Changing an antibody Fv against an archaeal TrkA family potassium uptake protein

The target, a TrkA family potassium uptake protein from Archaea, is shown with the sequence: MRVLVIGAGKFGVRVIKQLRKNPKLEIIVADPHETPEAVAQGLIPKVDIRAHVTTLNFDEVVEKVRPDFVVLARTLQDWEKTDTPMGTQYVVGMERELTKSDVPVLPLSEDVL

The starting Fv, numbered sequentially along each chain, is: VH: EVQLVESGGNLVQPGGSLRLSCEVSGFTRYPRPMSWVRQAPGQGLEWLSIINPDGSTYYAESVKDRFTISRPDSKNTLYLQMNSLRAEDTGTYFCARSLSRKSLAMGVWGQGTTVTVSS VL: DIQMTQSPSSLSASVGDRVTITCQASQDVSLALNWYQQKPGKAPKLLIYGAFYLHTGVSSKFSGSGSGTHFTLTISSLQPEDIATYYCQQTYSYPLSFGGGTKVEIK

This is the structural model for those sequences.
Amino acid sequence: MRVLVIGAGKFGVRVIKQLRKNPKLEIIVADPHETPEAVAQGLIPKVDIRAHVTTLNFDEVVEKVRPDFVVLARTLQDWEKTDTPMGTQYVVGMERELTKSDVPVLPLSEDVL
Amino acid sequence: EVQLVESGGNLVQPGGSLRLSCEVSGFTRYPRPMSWVRQAPGQGLEWLSIINPDGSTYYAESVKDRFTISRPDSKNTLYLQMNSLRAEDTGTYFCARSLSRKSLAMGVWGQGTTVTVSS
Amino acid sequence: DIQMTQSPSSLSASVGDRVTITCQASQDVSLALNWYQQKPGKAPKLLIYGAFYLHTGVSSKFSGSGSGTHFTLTISSLQPEDIATYYCQQTYSYPLSFGGGTKVEIK
Repeated sequence: MRVLVIGAGKFGVRVIKQLRKNPKLEIIVADPHETPEAVAQGLIPKVDIRAHVTTLNFDEVVEKVRPDFVVLARTLQDWEKTDTPMGTQYVVGMERELTKSDVPVLPLSEDVL
Repeated sequence: EVQLVESGGNLVQPGGSLRLSCEVSGFTRYPRPMSWVRQAPGQGLEWLSIINPDGSTYYAESVKDRFTISRPDSKNTLYLQMNSLRAEDTGTYFCARSLSRKSLAMGVWGQGTTVTVSS
Repeated sequence: DIQMTQSPSSLSASVGDRVTITCQASQDVSLALNWYQQKPGKAPKLLIYGAFYLHTGVSSKFSGSGSGTHFTLTISSLQPEDIATYYCQQTYSYPLSFGGGTKVEIK
């Protein structure tokens, strides 16, 4: 079973650690940065998909990865670090649109991890 | 990996007709808008036409009523039927696939096929 | 229809220079502005979409900015492999349209 994790910052590190409890999961990680926290800590050797994943490129990413499900593991702070002109309401709307995909998309909350 | 390969470019006389094909290979999960774009020798890029997943089509004014884009449901092939060809239609014709259903940016391009309209 | 005007039409710069190319839209295109690179004899390649997002596999030496009617493409350190013609394109409304291109050369 293949899982696409979108976000490899501090929250992404916690999500990856949880998913690794199941050794049958193949974890594919997407993040726009070359050395996000998960790489900096040595948790993963590199980012598999160097992209800022949004509704604009989601189809391309899903076709390339062919995930069984997707986990959204980034915060508003992660969006701000991407140096985009996006407002907070736009970011929240973008994340909500991703959950309407025909691929299961699980938005995770930092509060529960 | 998705690949696009154009074919059907040829030498034709003014007033003639030609049909270009674009074969799509590789895994496709989401049908995408697809476009034809041409480039006259030494010139810039000119968008010509698009077909959307819902079947809607749009054309540049320069080719409207002469060119017809189509994509039969049972094939991974895009077509451009070109009628009433003129000398100014000479150029390289590319097919391109949009990045996603949400973005018309052209993420995948074919290598192009050359059309020459000359007496 | 929305016309896209690129400037300059050509430029020549030294290896290592920071290069900026501009694109002006005749009407507001919001963020629906894309940048392409085309090397001689090759198909165009998508660099930037949505005014500022890098397409997957594109070097971070390329960056885009702007919104509405004024947009820029920046090459942070020009190298010989960056010799190409660069095109902007609006995808805000039909008919879709490209800019006239900017040819980039090394001195």

All structures, and all verdicts on whether a change helps binding, are computed rather than measured.

The first mutant combines heavy-chain F27L, L99E and S100D with light-chain Y53M. It scores far below the starting design, which is retained. No reliable complex is modelled, so only the old contacts are known. Heavy-chain Phe27, in CDR-H1, lies against target Glu63 and Arg66, and light-chain Tyr53, in CDR-L2, covers target His52, Thr54 and Leu56. Heavy-chain Leu99 and Ser100, in CDR-H3, touch target Glu60 and Asp59 respectively, so acids placed there may be repelled.

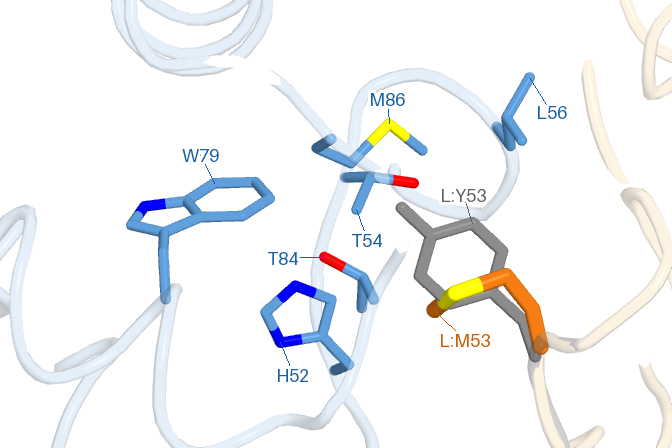
Light-chain Y53M, overlaid on the earlier pose near target His52, Thr54 and Leu56, with the old side chain gray, the new one orange and target residues blue. Each close-up shows one of several predicted models, with close polar atoms joined by dashes; the text counts only contacts that most of the models share.

With heavy-chain L99M and G107S, both in CDR-H3, the modelled interaction gets stronger. Met99 packs against target Asn57 and Glu60, as the leucine did. Gly107 had no lasting contact, whereas the serine hydrogen-bonds to target Glu60. A small hydroxyl group suits a carboxylate and may explain the gain, although the changes are not tested separately. This becomes the best design so far.

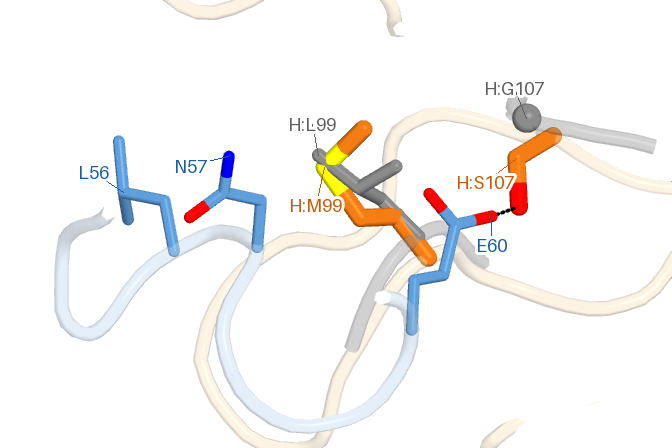
Heavy-chain L99M and G107S beside target Leu56, Asn57 and Glu60.

Adding heavy-chain R32Y and light-chain L54Y is predicted to be helpful, and both are carried forward. In CDR-H1, Arg32 formed a salt bridge with target Glu63. Tyr32 replaces it with a hydrogen bond and packing, while preserving the contacts with target Asp59, including a bond to its backbone. In CDR-L2, where Leu54 had no regular partner, Tyr54 bonds to the backbone of target Pro32 and rests against target Arg50. Either tyrosine may help by offering a broad ring and a hydroxyl together.

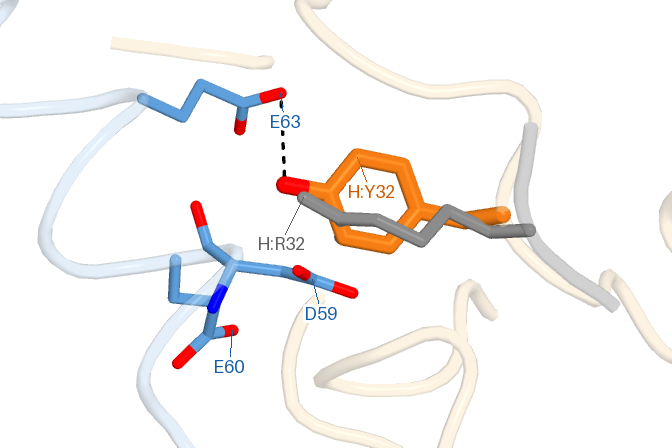
Heavy-chain R32Y with target Asp59, Glu60 and Glu63.

Light-chain Y53N and T56V, both in CDR-L2, leave the modelled interaction about the same, and are not kept. Asn53 gives up the ring's packing on target His52, Thr54 and Leu56, and neighbouring light-chain Phe52 loses target Thr84 and Pro85. Val56, like the threonine before it, only grazes the region around target Arg50 and Ala51. The contacts do not explain why these losses cost so little.

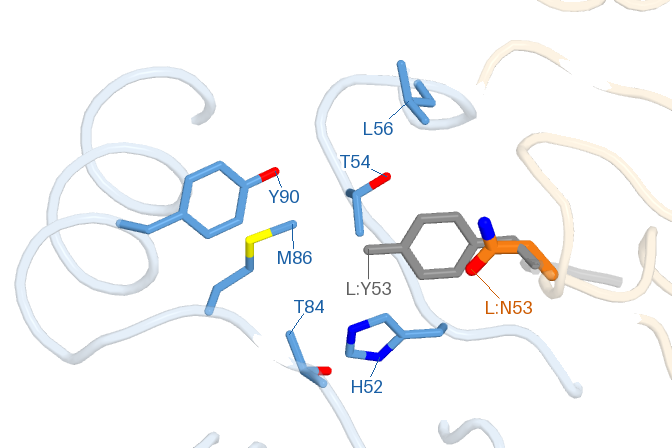
Light-chain Y53N near target His52, Thr54 and Leu56.

A mutant with heavy-chain F27L and S103V and light-chain Y54F and H55T is predicted to bind far worse than the best design so far, and yields no dependable structure. It removes the heavy-chain Phe27 ring from target Glu63 and Arg66, and puts a branched side chain where CDR-H3 Ser103 meets target Leu56. In CDR-L2 it deletes the Tyr54 hydroxyl and replaces His55, which hydrogen-bonded to target Glu60. Any of these could contribute.

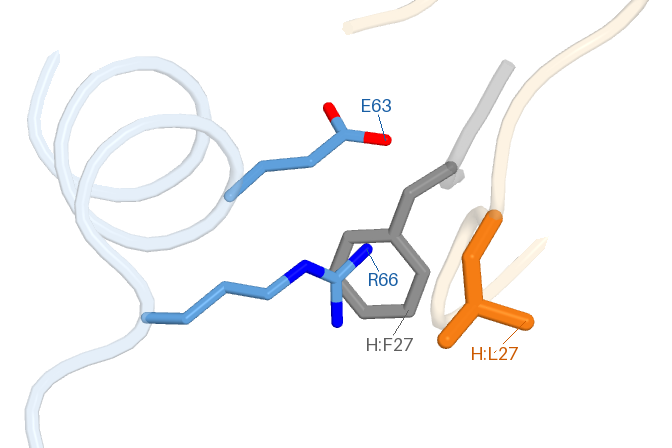
Heavy-chain F27L beside target Glu63 and Arg66.

Heavy-chain R29Y with light-chain F52G makes the modelled interaction much weaker. In CDR-H1, Tyr29 retains the arginine's contacts with target Val62 and Glu63, but cannot form its salt bridge with target Asp102. Adjacent heavy-chain Tyr30 also loses Asp102 and Val62, gaining a hydrogen bond to target Asp59. In CDR-L2, glycine leaves nothing to pack against target Thr84 and Pro85. Since the Y53N/T56V mutant shed that packing without harm, the loss of Asp102 is the likelier cause, though glycine might also loosen the loop.

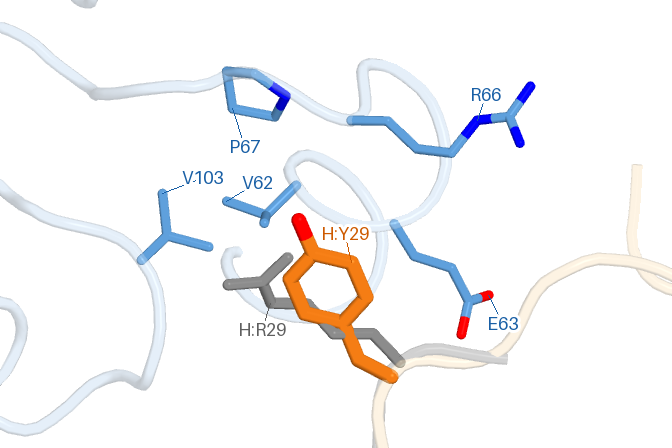
Heavy-chain R29Y near target Val62, Glu63 and Arg66, with the old binder overlaid on the new pose.

The combination of heavy-chain Y32R and light-chain Y53N is inferior by the score. The restored Arg32 forms salt bridges with target Asp59 and Glu63, in place of the tyrosine's packing and hydrogen bonds, and Asn53 again makes no lasting contact. Because Y53N was tolerated earlier, suspicion falls on heavy-chain position 32. Even beside acids, a neutral ring may serve better than a positive charge, perhaps because charged groups are costly to strip of water.

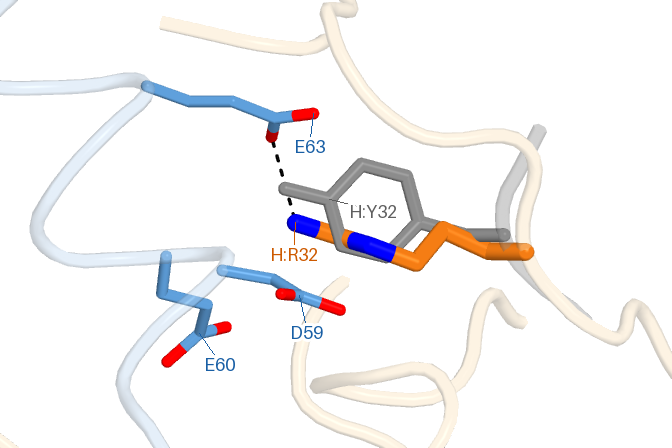
Heavy-chain Y32R facing target Asp59, Glu60 and Glu63.

Heavy-chain S100G and light-chain L31V are together predicted to be harmless, but bring no gain and are set aside. Ser100 hydrogen-bonded to the backbone of target Leu56 and packed against target Asp59, whereas glycine scarcely reaches either. Heavy-chain Met99 may compensate, picking up Leu56 and a backbone bond to target Glu60. In CDR-L1, Val31 makes the same nonpolar contact with target Met86 as the leucine did.

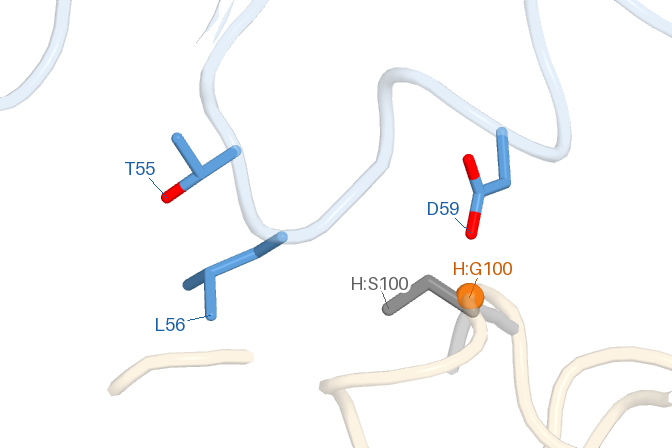
Heavy-chain S100G near target Thr55, Leu56 and Asp59.

Heavy-chain F27D, Y30M and S100N, joined by light-chain Y49S, score far below the best design so far. The model finds no convincing placement for this Fv. Heavy-chain Tyr30 had packed on target Asp59, Val62 and Asp102 and hydrogen-bonded to the last, a bond that methionine is ill suited to make. Light-chain Tyr49, a framework residue, had covered target Leu56 and Asn57, probably beyond a serine's reach. Asp27 may also put an acid near target Glu63, and Asn100 alters the contact with Leu56, so no single cause emerges.

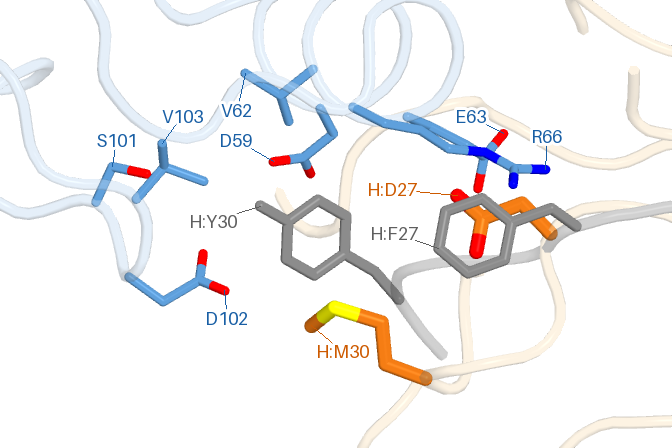
Heavy-chain Y30M and F27D, overlaid on the earlier pose near target Asp59, Val62, Glu63, Arg66 and Asp102.

The next mutant carries heavy-chain F27S, Y30W and Y32W with light-chain Y54R, and is predicted to bind worse. Ser27 trades the ring's packing for a backbone hydrogen bond with target Arg66. Trp30 still lies against target Asp59 and Asp102, and Trp32 against target Asp59, Glu60 and Glu63, but neither reproduces the tyrosine hydrogen bonds. Light-chain Arg54 loses target Pro32 and Arg50, perhaps repelled by the latter. Larger rings do not appear to make up for the missing contacts.

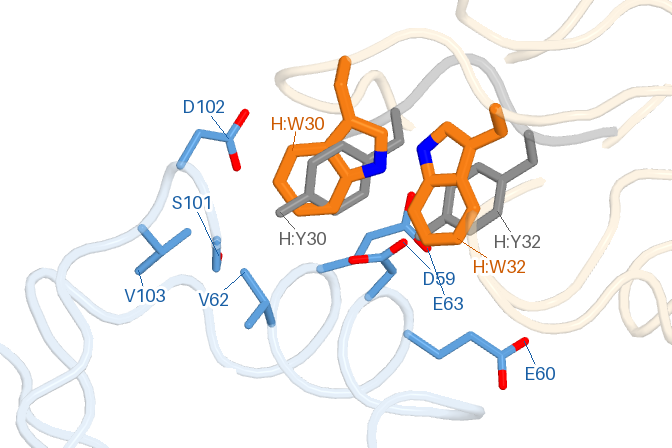
Heavy-chain Y30W and Y32W with target Asp59, Glu60, Val62, Glu63 and Asp102.

Light-chain Y49L and Y54V are predicted to be very harmful, and no trustworthy complex results. Both replace a tyrosine with an aliphatic side chain, which cannot supply the hydrogen bond from position 49 to target Asn57 or from position 54 to the backbone of target Pro32. The starting design managed with leucine at 54, which suggests that Tyr49 is the greater loss.

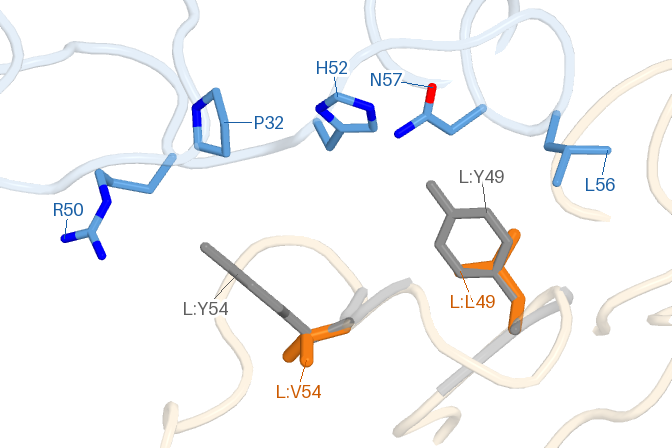
Light-chain Y49L and Y54V with target Pro32, Arg50, Leu56 and Asn57.

When heavy-chain S100V is paired with light-chain Y54K, the modelled interaction is far weaker, with no well-defined arrangement of the partners. Valine removes the hydroxyl beside the backbone of target Leu56, but so did the tolerated glycine, so its branched shape is a more plausible problem. Lysine replaces the ring next to target Arg50 with a like charge, which could also be responsible.

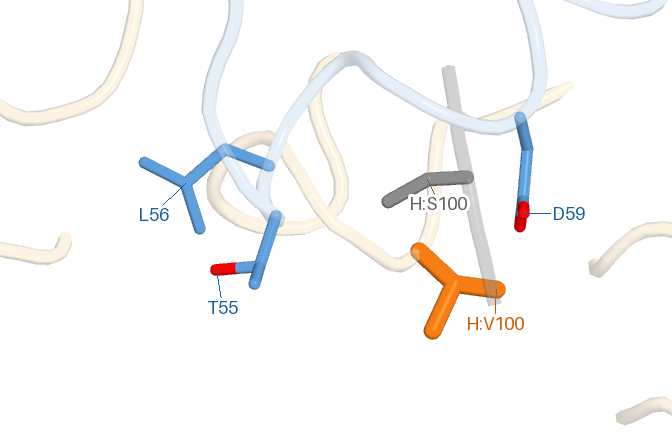
Heavy-chain S100V, overlaid on the earlier pose near target Thr55, Leu56 and Asp59.

Heavy-chain S103I with light-chain Y49K is also far inferior by the score, and its binding mode is unresolved. Both original residues pack against target Leu56. Isoleucine may crowd the space that serine occupied, while lysine brings a charge to a nonpolar contact and removes the tyrosine that bonded to target Asn57. The best design so far is unchanged.

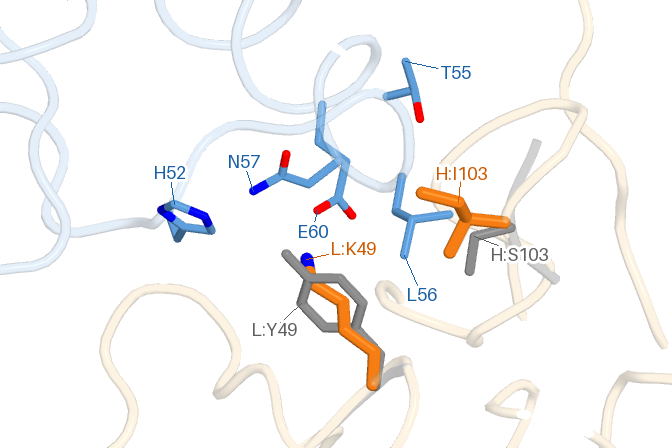
Light-chain Y49K and heavy-chain S103I, overlaid on the earlier pose around target Leu56 and Asn57.

Heavy-chain P31R and S100H with light-chain L31N and Y53F are predicted to bind better, giving a new best design so far. Light-chain Phe53 keeps target His52, Thr54 and Leu56 and adds Trp79 and Met86, a largely nonpolar patch that may suit a ring without a hydroxyl. Light-chain Tyr49 gains hydrogen bonds to target Thr54 and the His52 backbone. Heavy-chain His100 packs on target Leu56 and Asp59 without the serine's hydrogen bond. Light-chain Asn31 only brushes target Met86, where leucine packed, and heavy-chain position 31, in CDR-H1, has no lasting contact before or after. The credit cannot be divided among the four changes.

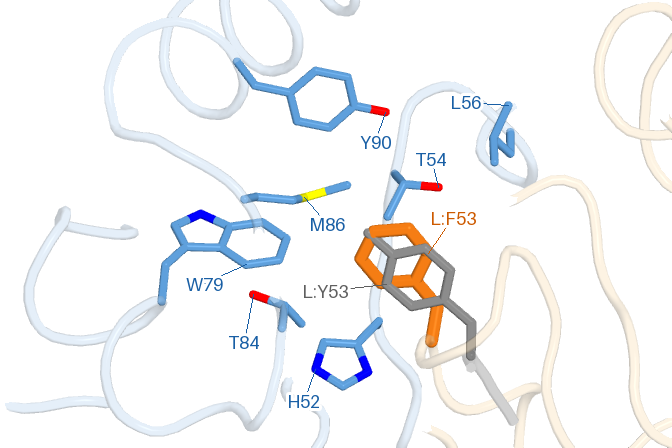
Light-chain Y53F among target His52, Thr54, Leu56, Trp79 and Met86.

Light-chain F53W and H55N score level with the best design so far and are not adopted. Trp53 occupies much the same patch, gaining target Thr84 but losing target Leu56, which may be an even exchange. His55 is by now only marginally in contact with target Arg50, Ala51 and Glu60, and asparagine merely skims Arg50.

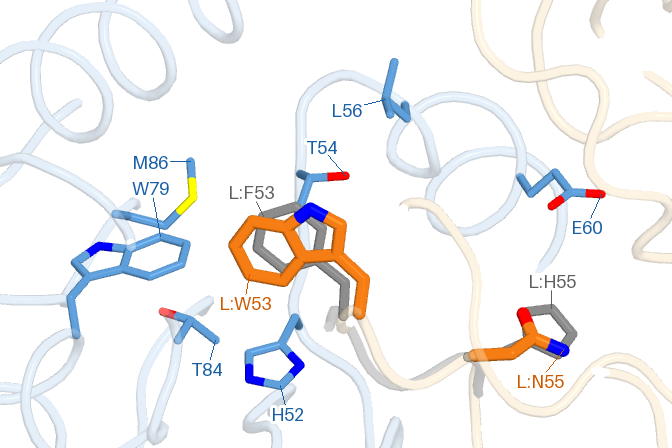
Light-chain F53W and H55N near target His52, Thr54, Leu56, Glu60, Trp79 and Thr84.

The best design overall carries heavy-chain P31R, R32Y, L99M, S100H and G107S and light-chain L31N, Y53F and L54Y. It is predicted to bind far better than the start, with a confidently modelled interface. Its sequence is: VH: EVQLVESGGNLVQPGGSLRLSCEVSGFTRYRYPMSWVRQAPGQGLEWLSIINPDGSTYYAESVKDRFTISRPDSKNTLYLQMNSLRAEDTGTYFCARSMHRKSLAMSVWGQGTTVTVSS VL: DIQMTQSPSSLSASVGDRVTITCQASQDVSNALNWYQQKPGKAPKLLIYGAFFYHTGVSSKFSGSGSGTHFTLTISSLQPEDIATYYCQQTYSYPLSFGGGTKVEIK

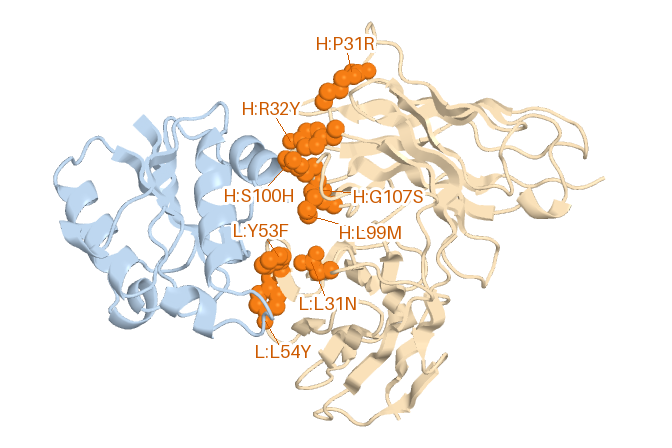
The final complex, with the target pale blue, the binder pale orange and side chains that differ from the start as orange spheres.

The predictions favor a binder that meets the target's acidic helix, at Asp59, Glu60 and Glu63, and nearby Asp102 with hydrogen-bond donors and rings. In the heavy chain, this means tyrosine at 30 and 32, serine at 107, and arginine at 29 and 97 for salt bridges. Phenylalanine at 27 packs against target Glu63 and Arg66, and every mutant replacing it scores lower, though always with other changes present.

Around target Leu56 and Asn57, the predictions favor light-chain Tyr49, which both packs and hydrogen-bonds, together with heavy-chain Met99, a small Ser103, and histidine at 100, where serine and glycine are also tolerated. The adjoining target patch of His52, Trp79, Thr84, Pro85 and Met86 accepts aromatic rings at light-chain 52 and 53, with some latitude at 53. Light-chain Tyr54 ends up against target His52.

The changes to avoid, all inferred from combined mutants, are acids facing the acidic helix, valine or isoleucine in CDR-H3 beside target Leu56, positive charges at light-chain 54, and the loss of light-chain Tyr49 or of the heavy-chain contacts with target Asp102.